The target is a DUF1476 domain-containing protein from Alphaproteobacteria.

Target sequence: MSEFDKRERAAEKKFELDQQLEFKTQARRAKLVGRWAAGLMGLADDAAEDYAKSVVIADLEEAGVEDLFKKIRSDLDLHSVTLSDHQIRTKMDECLSEARSQIAAGS

Starting binder sequence: MLSERDERVIEAYIALLRRAFAVLRRIRRREGDDEPVFVPLFGMFYEVRKRPRRAGLAHILPELIRRMKEEVREFFAEEDAARQ

Structure prediction before any mutation:
Amino acid sequence: MSEFDKRERAAEKKFELDQQLEFKTQARRAKLVGRWAAGLMGLADDAAEDYAKSVVIADLEEAGVEDLFKKIRSDLDLHSVTLSDHQIRTKMDECLSEARSQIAAGS
Amino acid sequence: MLSERDERVIEAYIALLRRAFAVLRRIRRREGDDEPVFVPLFGMFYEVRKRPRRAGLAHILPELIRRMKEEVREFFAEEDAARQ
Repeated sequence: MSEFDKRERAAEKKFELDQQLEFKTQARRAKLVGRWAAGLMGLADDAAEDYAKSVVIADLEEAGVEDLFKKIRSDLDLHSVTLSDHQIRTKMDECLSEARSQIAAGS
Repeated sequence: MLSERDERVIEAYIALLRRAFAVLRRIRRREGDDEPVFVPLFGMFYEVRKRPRRAGLAHILPELIRRMKEEVREFFAEEDAARQ
């Protein structure tokens, strides 16, 4: 096997591992966002965890962040929680960073 | 807007997703948590968005994704009810 072939296989393996990490990150981010929003809506304990699960399910629909944003926007509006779109998107970015940090630490 | 052929393709994808549920139930039971179940689900939705588009079937994606999400919601609802 040539050095070129060895490099190509290593790149393919790294791409696969990076993709699995991305899926874990997406699931973790959605859960963290859901827990945050649950707190704003006054949900606790099992209700908050059930809500966070519904947020992760909603995040499955489209690539990117728009399913997550739309779900959160709609639910906060229904619960009369006043936040701007900018505040929601900023929190989503913070949760992405936190998700990456948690996964890197092995949690 | 969807042809009978389009419907059969969607149904085939749904059948594959439903077959995966047995594996997902075992993962959930073993791990005691939902997050390990979501990782393969994200992978399946990722692949589903790629494959029909590459085959020139991008027009079925909105309905396919909607039905797959409904199947996933039903999966979790059935599992939660079974634990009560």

All structures here are computed, and every statement about binding is a prediction drawn from a modelled interface, not a measurement.

## Design 1: F76I

What happens when F76, in the binder's third helix, becomes isoleucine? Computed binding stays about the same, and the starting design remains the parent. The phenylalanine lies against target K53 and I57, whereas the shorter isoleucine only grazes them. Small shifts elsewhere, such as binder V39 reaching target F23, may compensate, or the ring may contribute little to begin with.

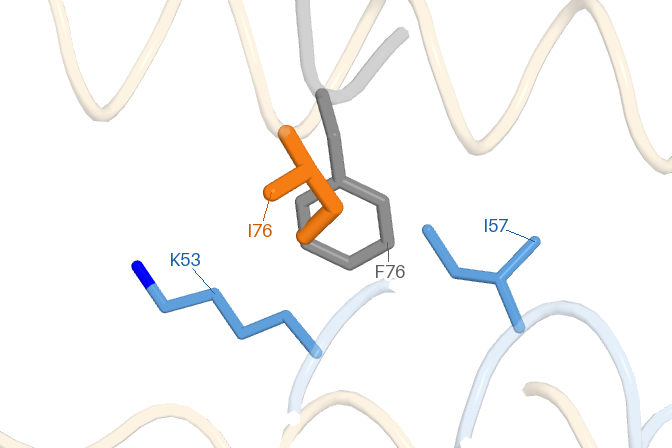
F76I beside target K53 and I57, with the old side chain in gray, the new one in orange and the target's residues in blue. Each close-up shows one of several predicted models, with close polar atoms joined by dashes; the text counts only contacts that most of the models share.

## Design 2: E35D and F76L

How does the binder fare with E35D in helix 2 and F76L in helix 3? The modelled interface deteriorates, and neither mutation is kept. E35 forms salt bridges with target R28 and K31, but aspartate, one carbon shorter, holds only K31. L76 still meets target I57 but loses K53. Since F76I is tolerated, the shortened acid is the likelier cause, though this pair cannot establish that.

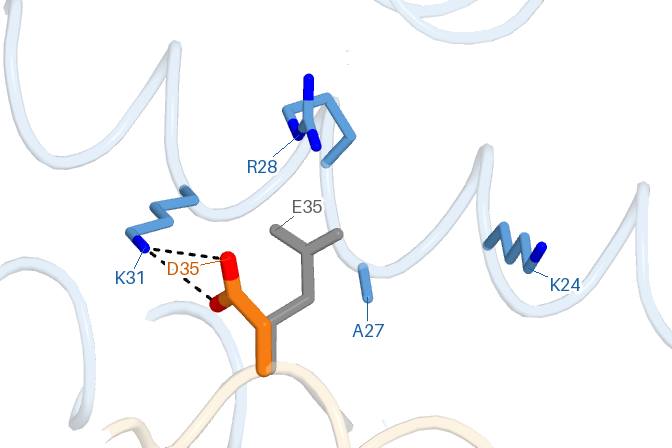
E35D with target K24, A27, R28 and K31.

## Design 3: F45N

What does asparagine do in place of F45 in helix 2? It is predicted to weaken binding greatly, so F45 stays. The phenylalanine rests against target L60. Asparagine still touches that leucine and adds a hydrogen bond to its backbone, but a small polar amide is probably a poor substitute for a broad ring covering a hydrophobic side chain.

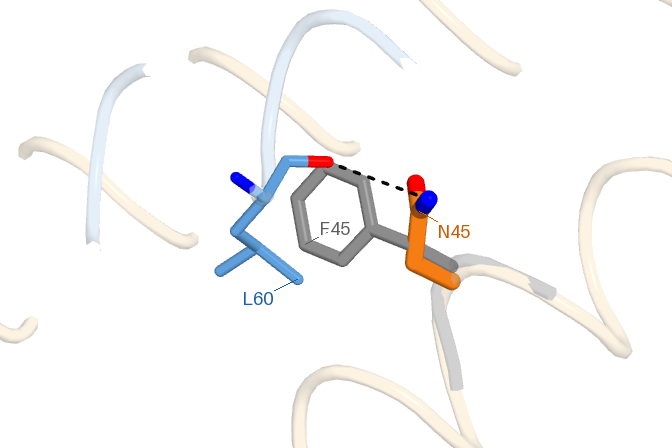
F45N next to target L60.

## Design 4: L41Y

What follows from L41Y, also in helix 2? The design comes out far behind in the prediction and is dropped. L41 makes only glancing contact with target L60. With tyrosine there, the complex cannot be modelled with confidence, so no contacts explain the result. The larger ring might crowd the interface or disturb the binder's own fold.

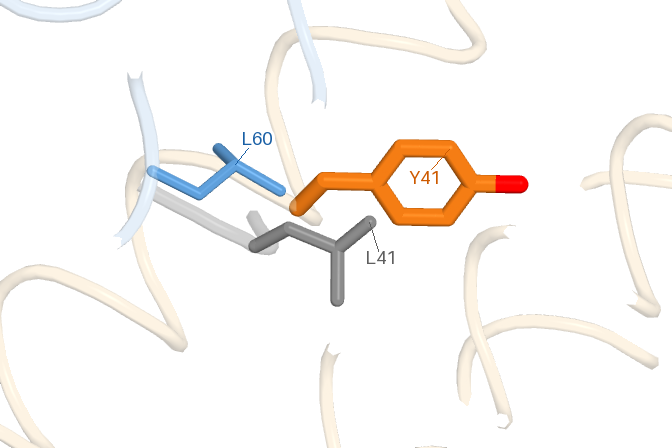
L41Y near target L60.

## Design 5: E35K

What if the charge at binder position 35 is reversed with E35K? Computed binding goes down sharply, and the parent is unchanged. The salt bridges to target R28 and K31 vanish, and the lysine puts a positive charge close to R28. It gains a hydrogen bond to the backbone of target S107, which apparently cannot offset turning attraction into repulsion.

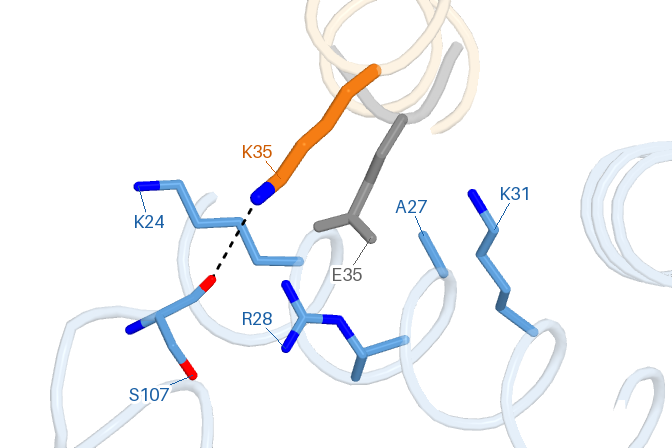
E35K with target K24, A27, R28, K31 and S107.

## Design 6: V39D

How does V39D in helix 2 affect the complex? This design is predicted to bind far worse and is set aside. V39 sits against target K24, so an acid might seem a natural partner, yet the variant yields no reliable binding arrangement. One possibility is that this position needs nonpolar contact with the lysine's hydrocarbon stem, where burying a charge would be costly.

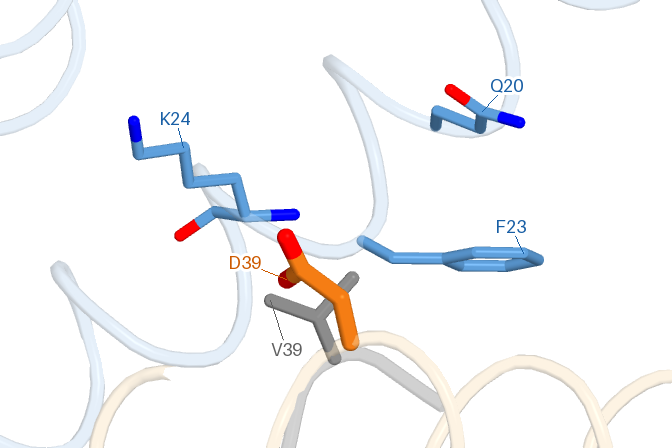
V39D laid onto the parent's pose, with target Q20, F23 and K24.

## Design 7: R49G

What comes of removing a helix 2 side chain altogether with R49G? The modelled interface improves, and this design becomes the parent. R49 donates a hydrogen bond to the backbone of target L60 and lies against E62, while glycine scarcely reaches E62.

The gains appear elsewhere. Binder R53 forms a salt bridge with target E62, binder F45 meets E61, and binder K69 gives up its salt bridge with E61 while gaining a hydrogen bond to the backbone of A58. Removing the long arginine may let its neighbours settle better around this acidic target loop.

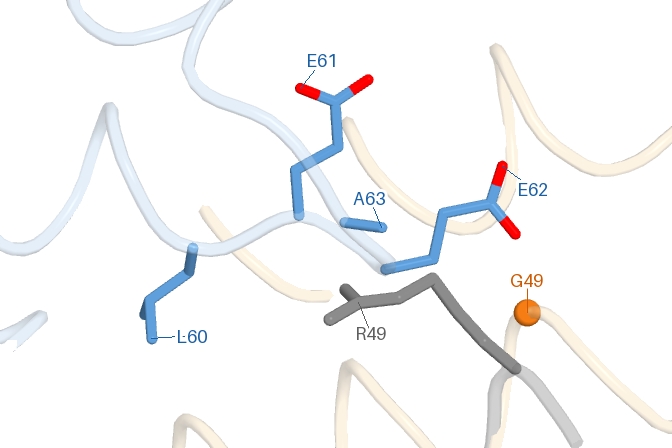
R49G beside target L60, E61, E62 and A63.

## Design 8: K69M

With G49 in place, what is the effect of K69M in helix 3? Binding is predicted to weaken greatly, and the lysine is retained. In the parent, K69 makes hydrogen bonds to the backbone of target A58 and L60 and a salt bridge with D67. Methionine lies against target I57, L60 and E61 but has no charged tip to replace those bonds. The bridge from binder R53 to target E62 also disappears. This oxygen-rich site seems to favor a positive hydrogen-bond donor over added hydrophobic contact.

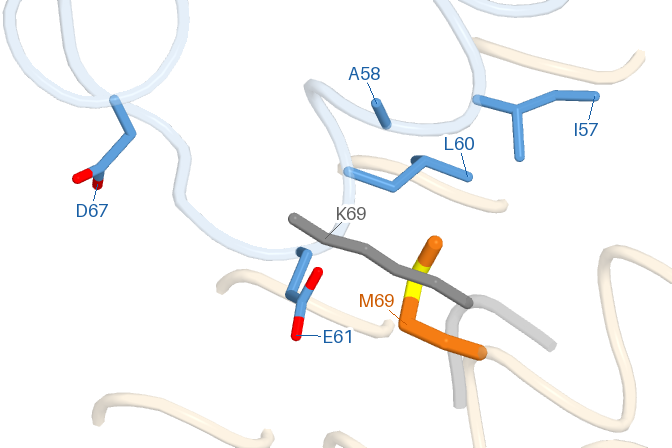
K69M with target I57, A58, L60, E61 and D67.

## Design 9: G43F

What happens when G43 in helix 2 becomes phenylalanine? The design falls behind its parent in the prediction, so glycine stays. G43 hardly touches target F23, whereas the new ring reaches Q19, Q20 and F23. Farther away, binder F45 loses target E61, and binder K69 trades its backbone bond to L60 for a salt bridge with E61. The added bulk may shift the helix enough to cost more than it gains.

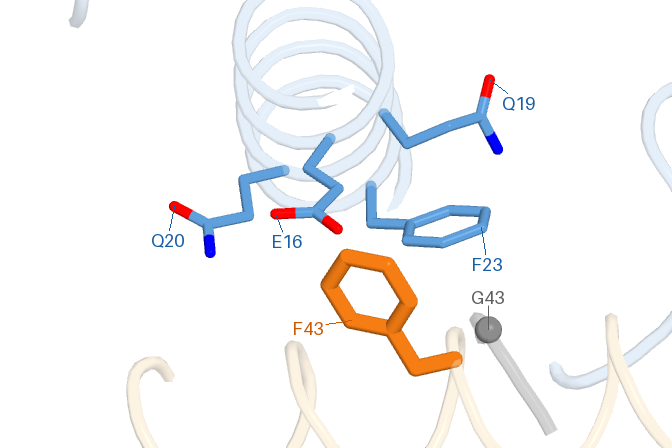
G43F with target E16, Q19, Q20 and F23.

## Design 10: E35M and R73Q

How do E35M in helix 2 and R73Q in helix 3 perform together? Computed binding goes down, and both are discarded. Methionine touches target A27 and K31 but cannot form the glutamate's salt bridges with R28 and K31. Q73 meets target I57 just as the arginine does. The lost charge pairing is a plausible cause, consistent with E35K, although R73Q may contribute.

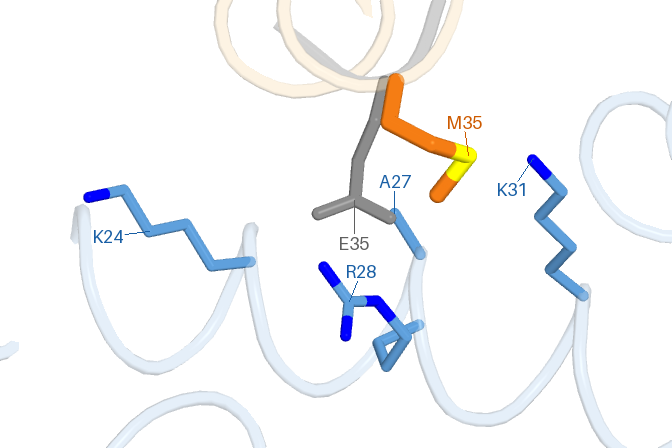
E35M with target K24, A27, R28 and K31.

## Design 11: R28Y and F42Y

What results from placing tyrosines in helices 1 and 2 with R28Y and F42Y? The pair is predicted to strengthen binding, and both mutations pass into the new parent. Binder R28 holds a positive charge near target K53, and Y28 replaces that likely repulsion with a hydrogen bond. Y42 keeps the phenylalanine's contacts with target F23, Q26, A27, V56, D59 and L60, while its hydroxyl adds a hydrogen bond to D59.

Nearby, binder D34 switches from target K53 to K31, and binder E35 releases K31 but keeps its bridge to target R28. Both tyrosines suit their surroundings, but neither is tested alone, so the credit cannot be divided.

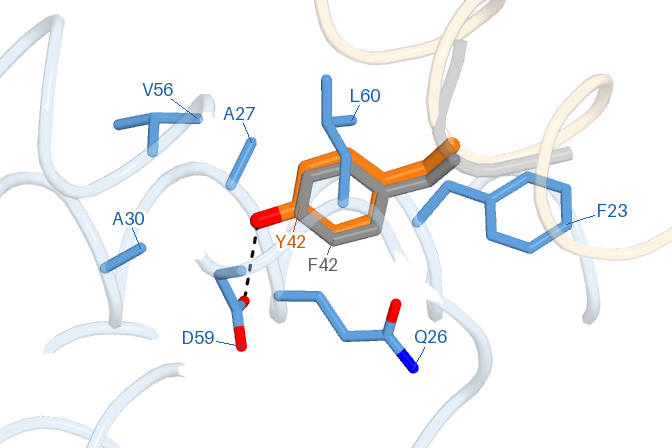
F42Y among target F23, Q26, A27, A30, V56, D59 and L60.

## Design 12: F38W

What does the larger ring of F38W do in helix 2? The modelled interface is essentially level with the parent's, and F38 is kept. Phenylalanine covers target K53, V56, I57 and L60. Tryptophan preserves these contacts and extends to A27, while binder F45 loses target E61. The site appears to accept a bigger aromatic group without rewarding it.

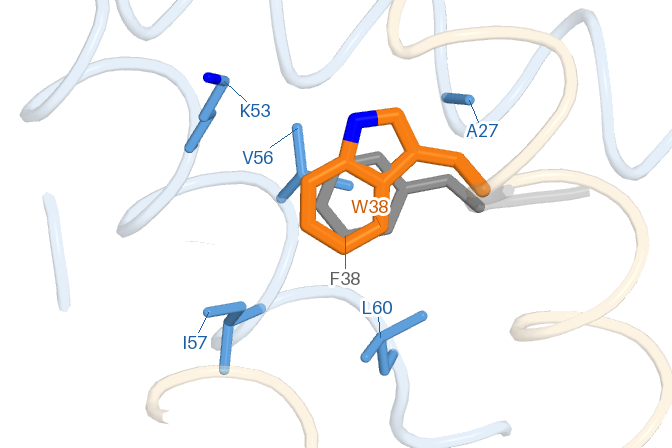
F38W with target A27, K53, V56, I57 and L60.

## Design 13: F38L and D80E

What about F38L in helix 2 combined with D80E in helix 3? The modelled interface deteriorates markedly, and the parent stands. Leucine touches target A27 and V56 but loses K53, I57 and L60. E80 retains the salt bridge with target K53 and no longer sits close to the like charge of D50. That change looks harmless, so suspicion falls on the lost ring, without proof.

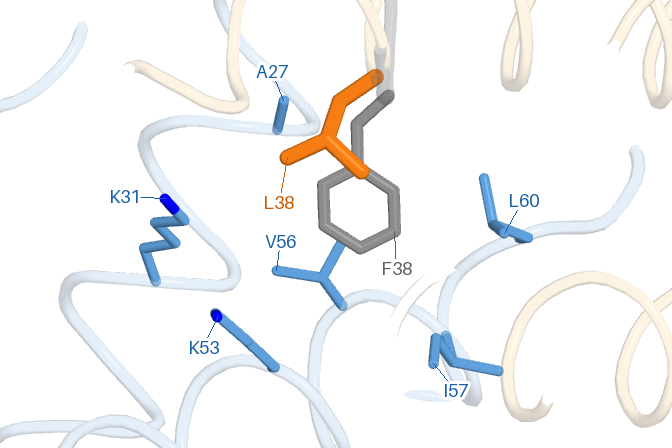
F38L, from the design that also carries D80E, with target A27, K31, K53, V56, I57 and L60.

## Design 14: F38L and R73I

How does F38L fare when its partner is R73I in helix 3? This design also comes out far behind in the prediction and is not kept. L38 now holds only target V56, while I73 maintains the contact with I57. The salt bridges from binder R53 to target E62 and from binder K69 to target D67 are lost too. Large setbacks with different partners point toward F38L, though the partners' effects remain unknown.

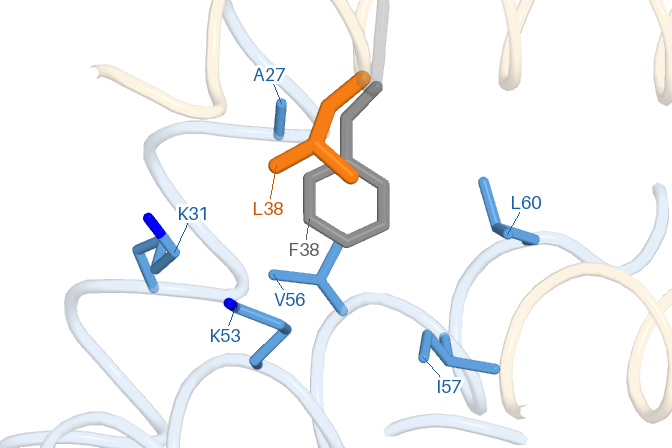
F38L, from the design that also carries R73I, with target A27, K31, K53, V56, I57 and L60.

## Design 15: E35L and G43P

What is the outcome of E35L and G43P, both in helix 2? The design is predicted to bind worse, so neither is carried forward. Leucine lies against target A27, R28 and K31 but gives up the salt bridge with R28. Proline gains contact with target F23, yet binder V39 and Y46 both lose it. Proline lacks the backbone NH that a helix needs, so local distortion, the missing charge or both could be responsible.

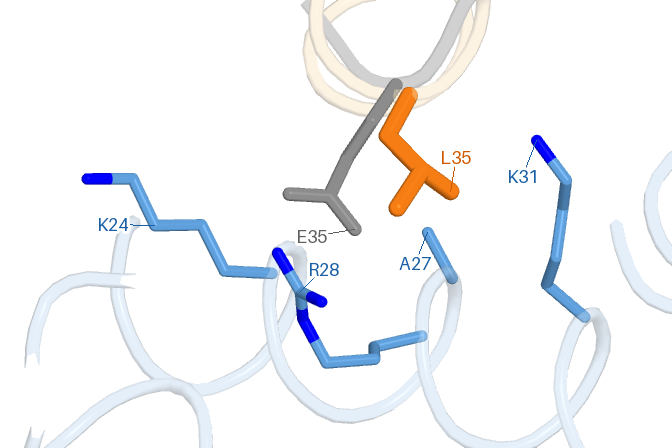
E35L with target K24, A27, R28 and K31.

## Design 16: F38I

What does F38I do on its own? Computed binding goes down, and phenylalanine stays. Isoleucine touches target A27 and V56 but misses K53, I57 and L60, and binder Y42 loses target V56 as well. Taken with the tryptophan and leucine designs, this suggests that a broad aromatic ring spans the patch better than a smaller branched side chain.

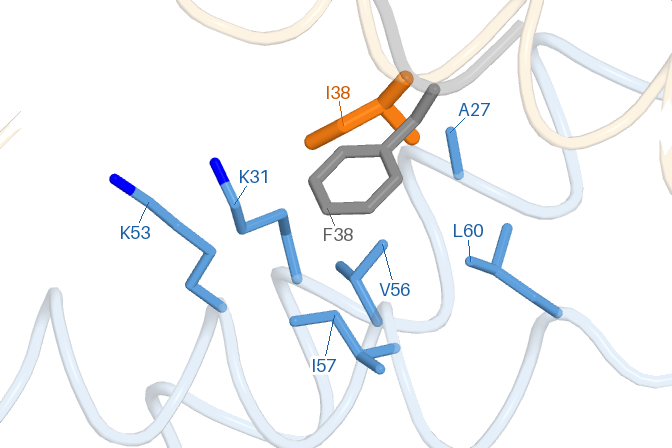
F38I with target A27, K31, K53, V56, I57 and L60.

## The resulting binder

Design 11 is the best overall, carrying R28Y, F42Y and R49G. It is predicted to bind far better than the starting design, and its interface is modelled with confidence.

Final binder sequence: MLSERDERVIEAYIALLRRAFAVLRRIYRREGDDEPVFVPLYGMFYEVGKRPRRAGLAHILPELIRRMKEEVREFFAEEDAARQ

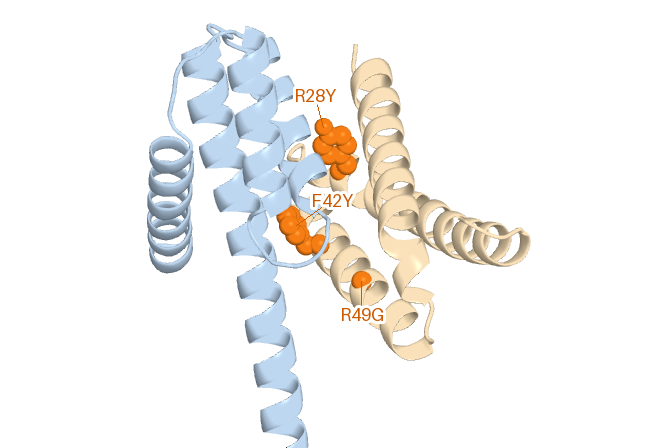
The whole final complex, with the target in pale blue, the binder in pale orange and the side chains that differ from the start as orange spheres.

## What this target wants

The predictions favor a hydrophobic core supplied by binder helix 2. Position 38 does best with an aromatic ring over target V56, I57 and L60, and position 45 with phenylalanine against L60. Y42 reaches from target F23 to L60 and bonds to D59, while V39 supplies nonpolar contact with F23 and K24.

Around that core, they favor complementary polar groups: glutamate at 35 for target R28, lysine at 69 for D67 and the backbone near A58, and arginine at 53 for E62. Tyrosine at 28, facing target K53, is favored in combination with Y42. Glycine is preferred to arginine at 49, and position 76 tolerates isoleucine.

The changes to avoid, by these predictions, are a positive charge at 35, smaller aliphatic side chains at 38, aspartate at 39, asparagine at 45, bulky rings at 41 or 43, and methionine at 69. Shorter or neutral residues at 35 and proline at 43 also look unfavorable, though they appear only in paired mutations.